# A minibinder against phytanoyl-CoA dioxygenase

The starting design was a 68-residue minibinder that laid two helices, and the loop between them, against phytanoyl-CoA dioxygenase from Fusarium oxysporum. However plausible they seem, the structures and binding effects described here were computed, not measured.

Target sequence: MSTAVAIDDVSHYFDEHGFLYRPLKRVGTMVQNLYDDERLRDPTANFDFFKPILESDPVLRKLLEGYPVTVLEINWPWGKFDEYYCWGRSSPFVFKPSLAIYVLAPGSKATCCDRSHKREVKGLSRHPNGTLPLSNESMEPYEKKDIESEFGGVLCVHPLLGHRMPNGVSKFFTVRKK

Starting binder sequence: SEEEELLELKELFQKIAYSVNLEVKANGKDVYAEEMNEKFDKVYEKIFMIETADDLKEVIELLKEILS

The predicted pose of the binder on its target:
């Protein structure tokens, strides 16, 4: 599924839905190459490494203009987490995140609970990996949007958006406004 | 600021963890083997949740376990 949105509407679209997906084969190739070369844990493969390619997409460039500060980077394979979760707005793990970004290898899959970031978060306890687990019951009211990133791409999620990553390989970054 | 210092510390420990990954690879081991992924996942979980000096000591011990 590709997000089609006019450039002037990008911020409104993201605020309304809580996620935005863009297919980007070059991103997919970059992530797959890191995996194939045993470099998924390489800290130089950070947000700055991906940023020029992300900004080559006009929709992502517009979205990212609002979030110039990188807060947290994950330098290991992240792609199989088959329970619903969100990142939350504050924790010792993620400092004031406003946007979370997944760069996805080809064949990666995600499910986003559309508009689920507009609820109150009542996280019972944070998982050691930094996520806030969300029950299937709590996510039931929201339309499930399945993303199958055949050639790779970029998934941006609001900190409170319920989502899961049932399959694939990715890297994860968070950014915030200055 | 304290926030920026914490982020720099987490970045430093990720570099240290990658040095361990390189040593594992140099020893001819599969860095993505299930056991290795589980051990590195524990390292990264602790790095991301660092708040105290005891947390730092635990990261070091987890890394030593990978190399043992």

Binder residues Y18, N21, V31, Y32, N37, F40 and Y44 gathered around the target's R41. Farther along the helices, the binder's F48 lay on a hydrophobic patch formed by target L72, I74, W76 and F93, and binder E3 made a salt bridge with target R176. Each mutant was built on the incumbent, the best design up to that point, and compared with it.

## The aromatic side chains at target R41

The first mutant carried Y18N, which probably meant a large loss in predicted affinity. In the incumbent, this tyrosine on helix 1 rested against target R41, D42 and P43. With asparagine there, the binder could not be placed reliably on the target. A short amide presumably could not cover that stretch of loop as a broad ring did.

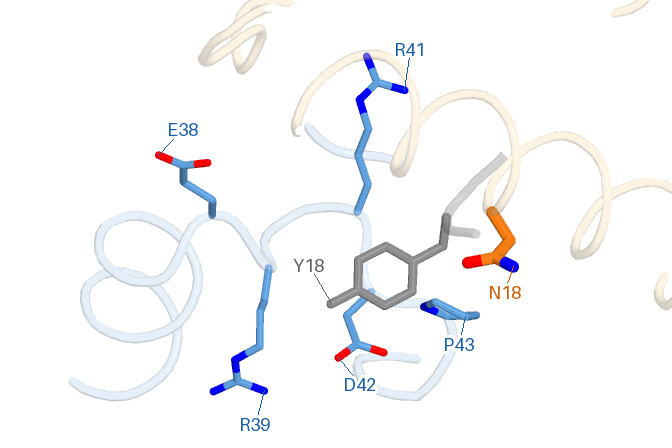
Y18N is shown beside target E38, R39, R41, D42 and P43, with the old side chain in gray, the new one in orange and target residues in blue. Each close-up shows one of several predicted models, with close polar atoms joined by dashes; the text counts only contacts that most of the models share.

Compared with the incumbent, the binder carrying F40E showed a steep drop in computed affinity. The phenylalanine, on helix 2, had lain against target R41, whereas the mutant gave no trustworthy arrangement from which to read contacts. Glutamate can pair with arginine, but arginine also has a flat face that suits an aromatic ring, and the ring appeared to matter more here.

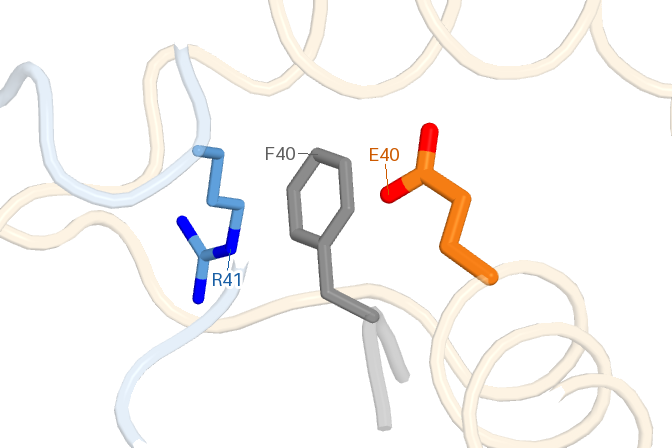
F40E is shown with target R41, the mutant overlaid on the earlier design's pose.

## The margins of the interface

For the L7V mutant, the predicted strength of binding grew. Leucine and valine alike only grazed target V71 from helix 1, so the local contact explained little. Elsewhere, binder K10 gained a salt bridge with target E73, and binder Q14 and I47 settled against target I74, while binder F48 left target L72. The shorter side chain may have let the helices seat differently on this target strand. L7V was carried forward.

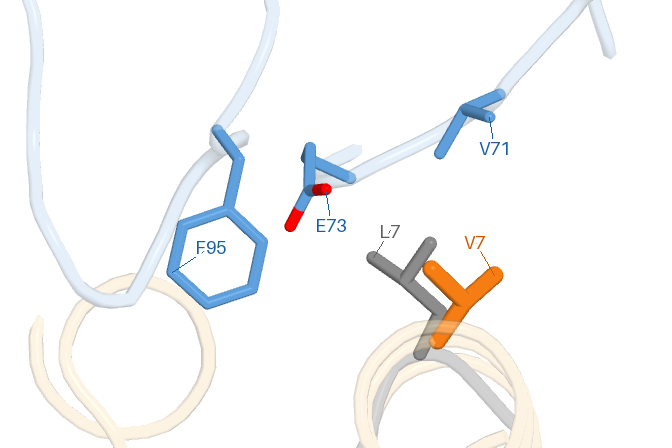
L7V is shown near target V71, E73 and F95.

The next mutation, K42E, made the binder hold the target less well in the prediction. Neither residue at this helix 2 position kept a consistent contact with the target. Even so, binder K10 lost its salt bridge to target E73, binder Y32 its hydrogen bond to the backbone of target R39, and binder I47 its packing against target I74. The charge reversal may have acted indirectly, though the contacts did not show how. K42 stayed.

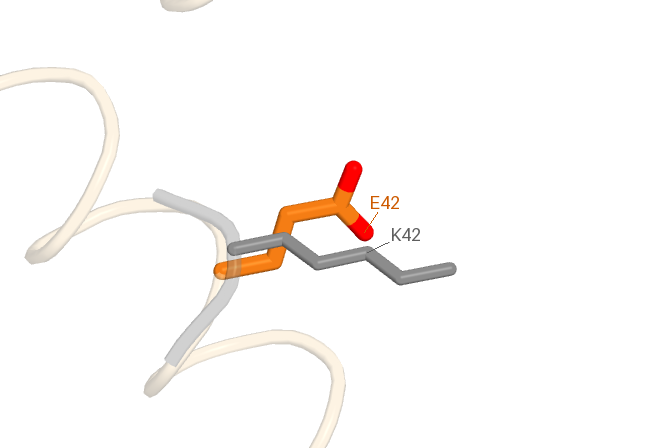
K42E is shown with no target residue close enough to draw.

I50A read as a probable gain in modelled affinity. The position lay in the loop after helix 2 and had no lasting target contact before or after. New contacts formed elsewhere: binder N21 packed against target R41, binder D41 hydrogen-bonded to target W76, and binder Y44 reached target P77. Target E73 lost both its salt bridge with binder K10 and its contact with binder F48, so that bridge appeared dispensable. Removing bulk from the loop perhaps allowed helix 2 to fit more closely. The incumbent now carried L7V and I50A.

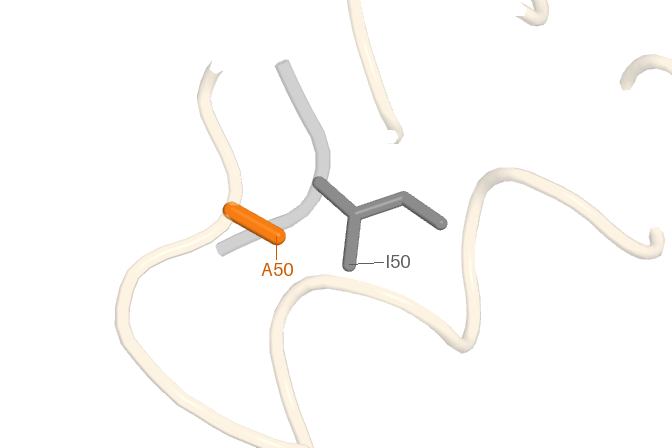
I50A is shown on the binder, with no target residue within drawing range.

## The two helices around target W76 and R41

Relative to the incumbent, the binder with E45G showed essentially no change in predicted affinity. The glutamate on helix 2 had rested on target G130, while glycine only brushed target W76, P128, N129 and G130. The acid seemed to contribute little, although a benefit from removing it could have been offset by glycine's tendency to loosen helices. The mutation was not kept.

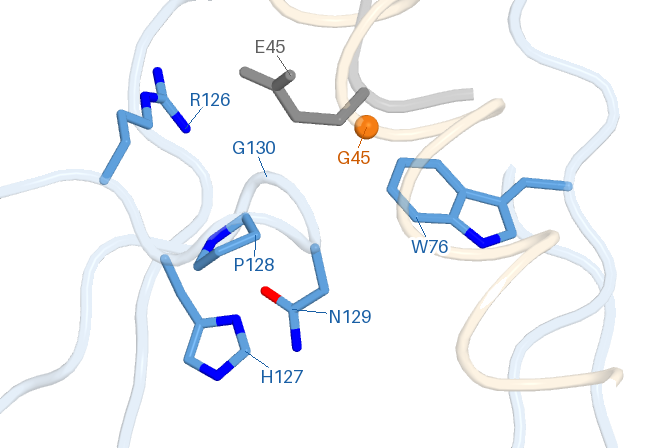
E45G is shown with target W76 and the loop from R126 to G130.

For the N21W mutant, computed binding strength shrank sharply. The asparagine on helix 1 had both hydrogen-bonded to target R41 and packed against it. Tryptophan kept only the packing, and the binder shifted on the target. Binder K25 and V31 stopped packing against target E38, and V31 lost its backbone hydrogen bond to R41. A new hydrogen bond from binder Y32 to E38 did not compensate. The indole was probably too large for a site that suited a small polar group.

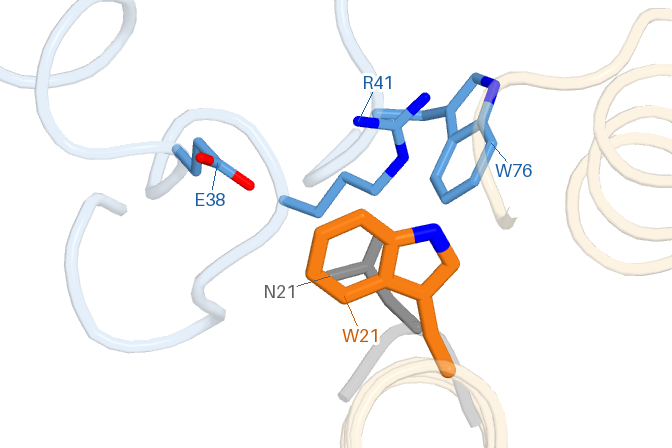
N21W is shown among target E38, R41 and W76.

E45A made the design bind better, according to the prediction. Where glutamate had touched target G130, alanine nestled against target W76 and N129. Since glycine had made no real difference, losing the charge did not seem sufficient by itself. The likelier explanation was alanine's methyl group, which offers a small nonpolar surface and favors a helical backbone. E45A joined L7V and I50A in the incumbent.

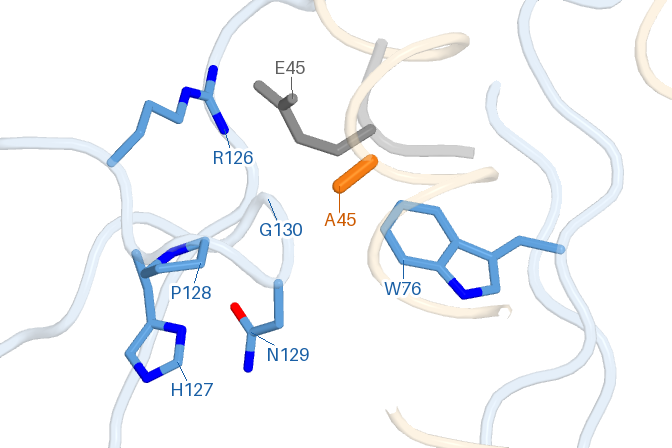
E45A is shown with target W76, R126, H127, P128, N129 and G130.

## The binder's pocket for target R41

The verdict on F40D was a probable large loss in predicted affinity. Aspartate still touched target R41, as phenylalanine had, and the neighboring binder D41 gained a salt bridge to that arginine. However, binder N21 lost its hydrogen bond and packing with R41, and binder K25 no longer packed against target E38. The ring may have held the arginine where the other binder residues could engage it.

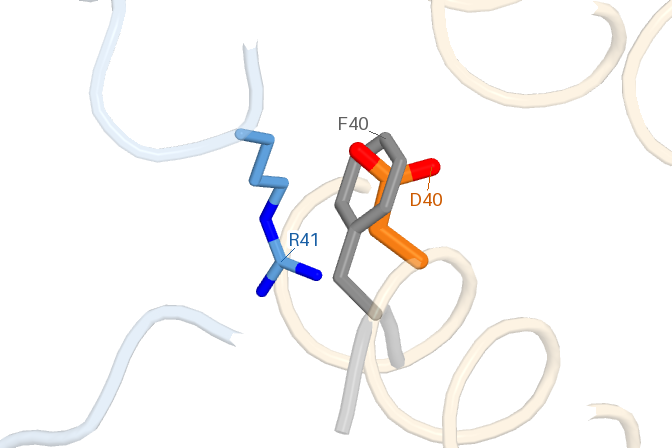
F40D is shown next to target R41.

Set against the current incumbent, a binder carrying F40E again showed a severe loss of computed affinity. The phenylalanine's contact with target R41 gave way to a complex too uncertain to interpret. The mutations accepted in the meantime had evidently not made the ring expendable.

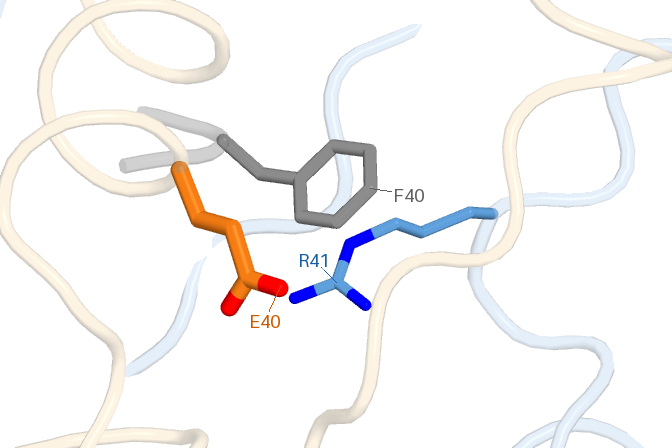
F40E is shown beside target R41, with the mutant superimposed on the earlier design's pose.

With Y18R, the expected strength of binding fell a long way. Tyrosine had covered target R41, D42 and P43, and the arginine mutant had no dependable placement. Repulsion from R41 was conceivable, but neutral asparagine had also fared badly here. Loss of the aromatic surface was the simpler inference for both.

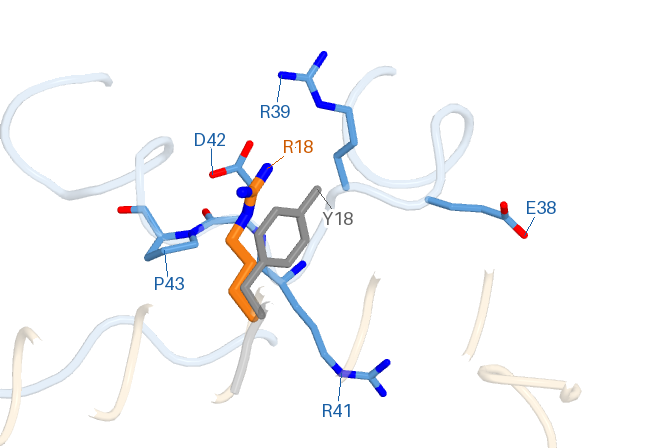
Y18R is shown on the earlier design's pose, with target E38, R39, R41, D42 and P43.

## The edge by target P92 and R176

E51W left the design binding about the same in the prediction. From the loop after helix 2, both glutamate and tryptophan leaned on target P92, and binder V7 picked up a contact with target L72. Aromatic rings often pack well on proline, but the larger side chain brought no evident advantage here. E51 was retained.

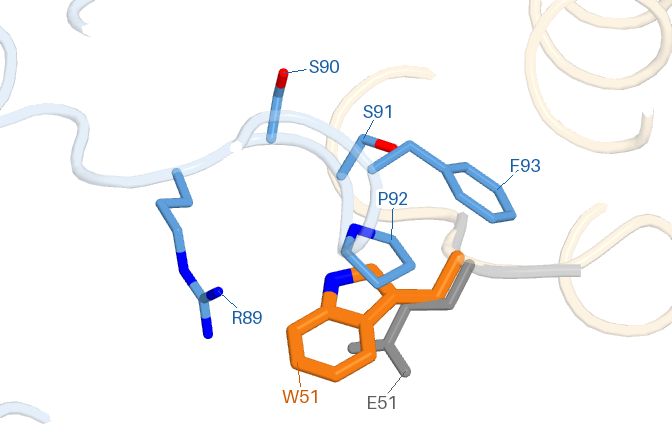
E51W is shown along target R89, S90, S91, P92 and F93.

E3A probably made no real difference to modelled affinity. The glutamate near the start of helix 1 had packed against target R176 and formed a salt bridge with it, whereas alanine had no persistent contact. An ion pair at the edge of an interface can be worth little, because water solvates the separated charges well, and that may have applied here. The incumbent kept E3.

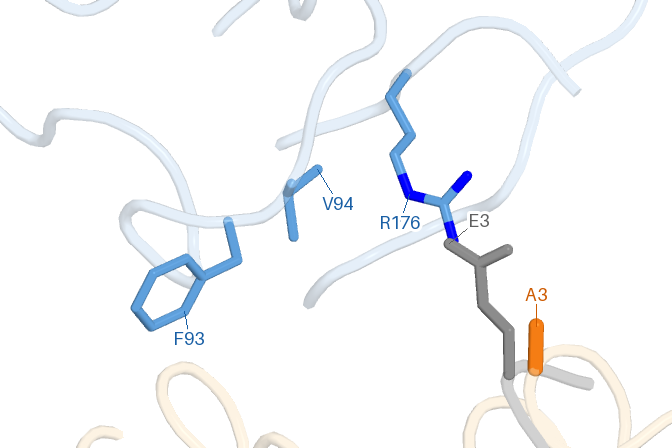
E3A is shown near target F93, V94 and R176.

## The target loop bearing E38 and R41

In comparison with the incumbent, the F40R mutant showed a large loss of predicted affinity. The new arginine still lay against target R41, but brought a positive charge close to it. Binder N21 lost its hydrogen bond and packing with R41. A hydrogen bond from binder Q14 to the backbone of target E73, and relief of the like-charge approach between binder D30 and target E38, did not make up the difference. Because acids had also done poorly at position 40, the missing ring was a better common explanation than repulsion.

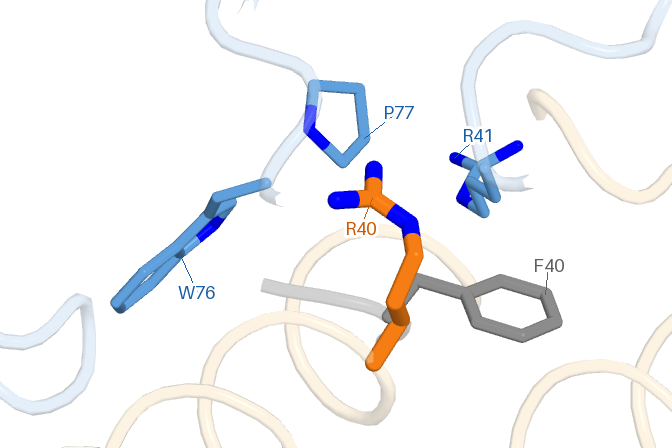
F40R is shown with target R41, W76 and P77.

For the N21D mutant, computed binding weakened greatly. Although aspartate is nearly the same shape as asparagine, it lost the hydrogen bond to target R41 and scarcely reached that residue. R41 instead paired with binder D41 and sat close to the like charge of binder K25. Binder F48 gained target L72, but packing was lost between binder K25 and target E38 and between binder V7 and target V71, as was the hydrogen bond from binder Q14 to the backbone of target N75. The added charge seemed to rearrange a polar network that the neutral amide had supported.

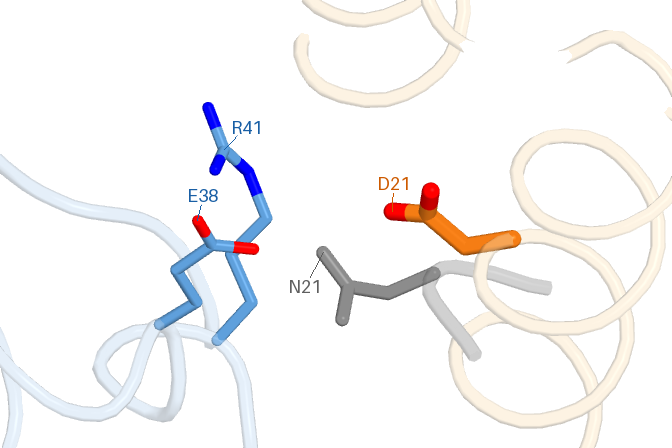
N21D is shown beside target E38 and R41.

## The whole interface

The best design overall carried L7V, E45A and I50A, and was predicted to bind far better than the starting design.

Final binder sequence: SEEEELVELKELFQKIAYSVNLEVKANGKDVYAEEMNEKFDKVYAKIFMAETADDLKEVIELLKEILS

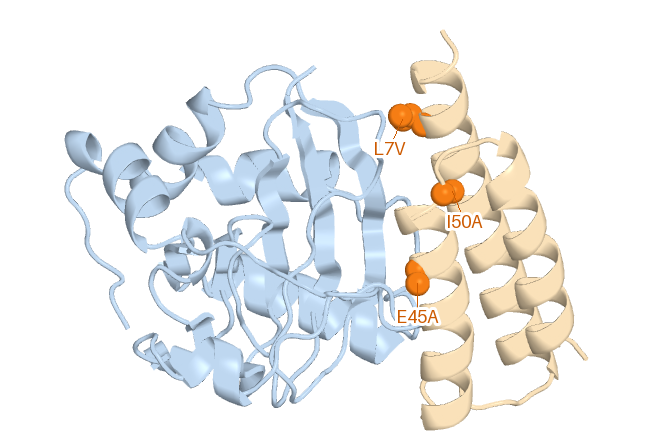
The final complex is shown with the target in pale blue, the binder in pale orange and the side chains that differ from the start as orange spheres.

The predictions favored a binder that enclosed target R41 with aromatic rings at positions 18 and 40 and a small, neutral hydrogen-bonding side chain at position 21. Binder V31, N37 and Y44 completed that enclosure, Y32 lay against target Y35, E38 and L40, and F48 covered target I74 and W76, although none of these was tested by mutation.

Away from R41, the predictions favored compact nonpolar residues: valine at binder position 7 beside target V71, alanine at 45 against target W76 and N129, and alanine at 50, whose effect appeared indirect. Positions 3 and 51 tolerated the replacements tried, while position 42 did better as lysine than as glutamate. Above all, the predictions argued against trading either ring for a polar or charged side chain, and against bulk or an acid at position 21, even where a negative charge looked like a natural partner for the target's arginine.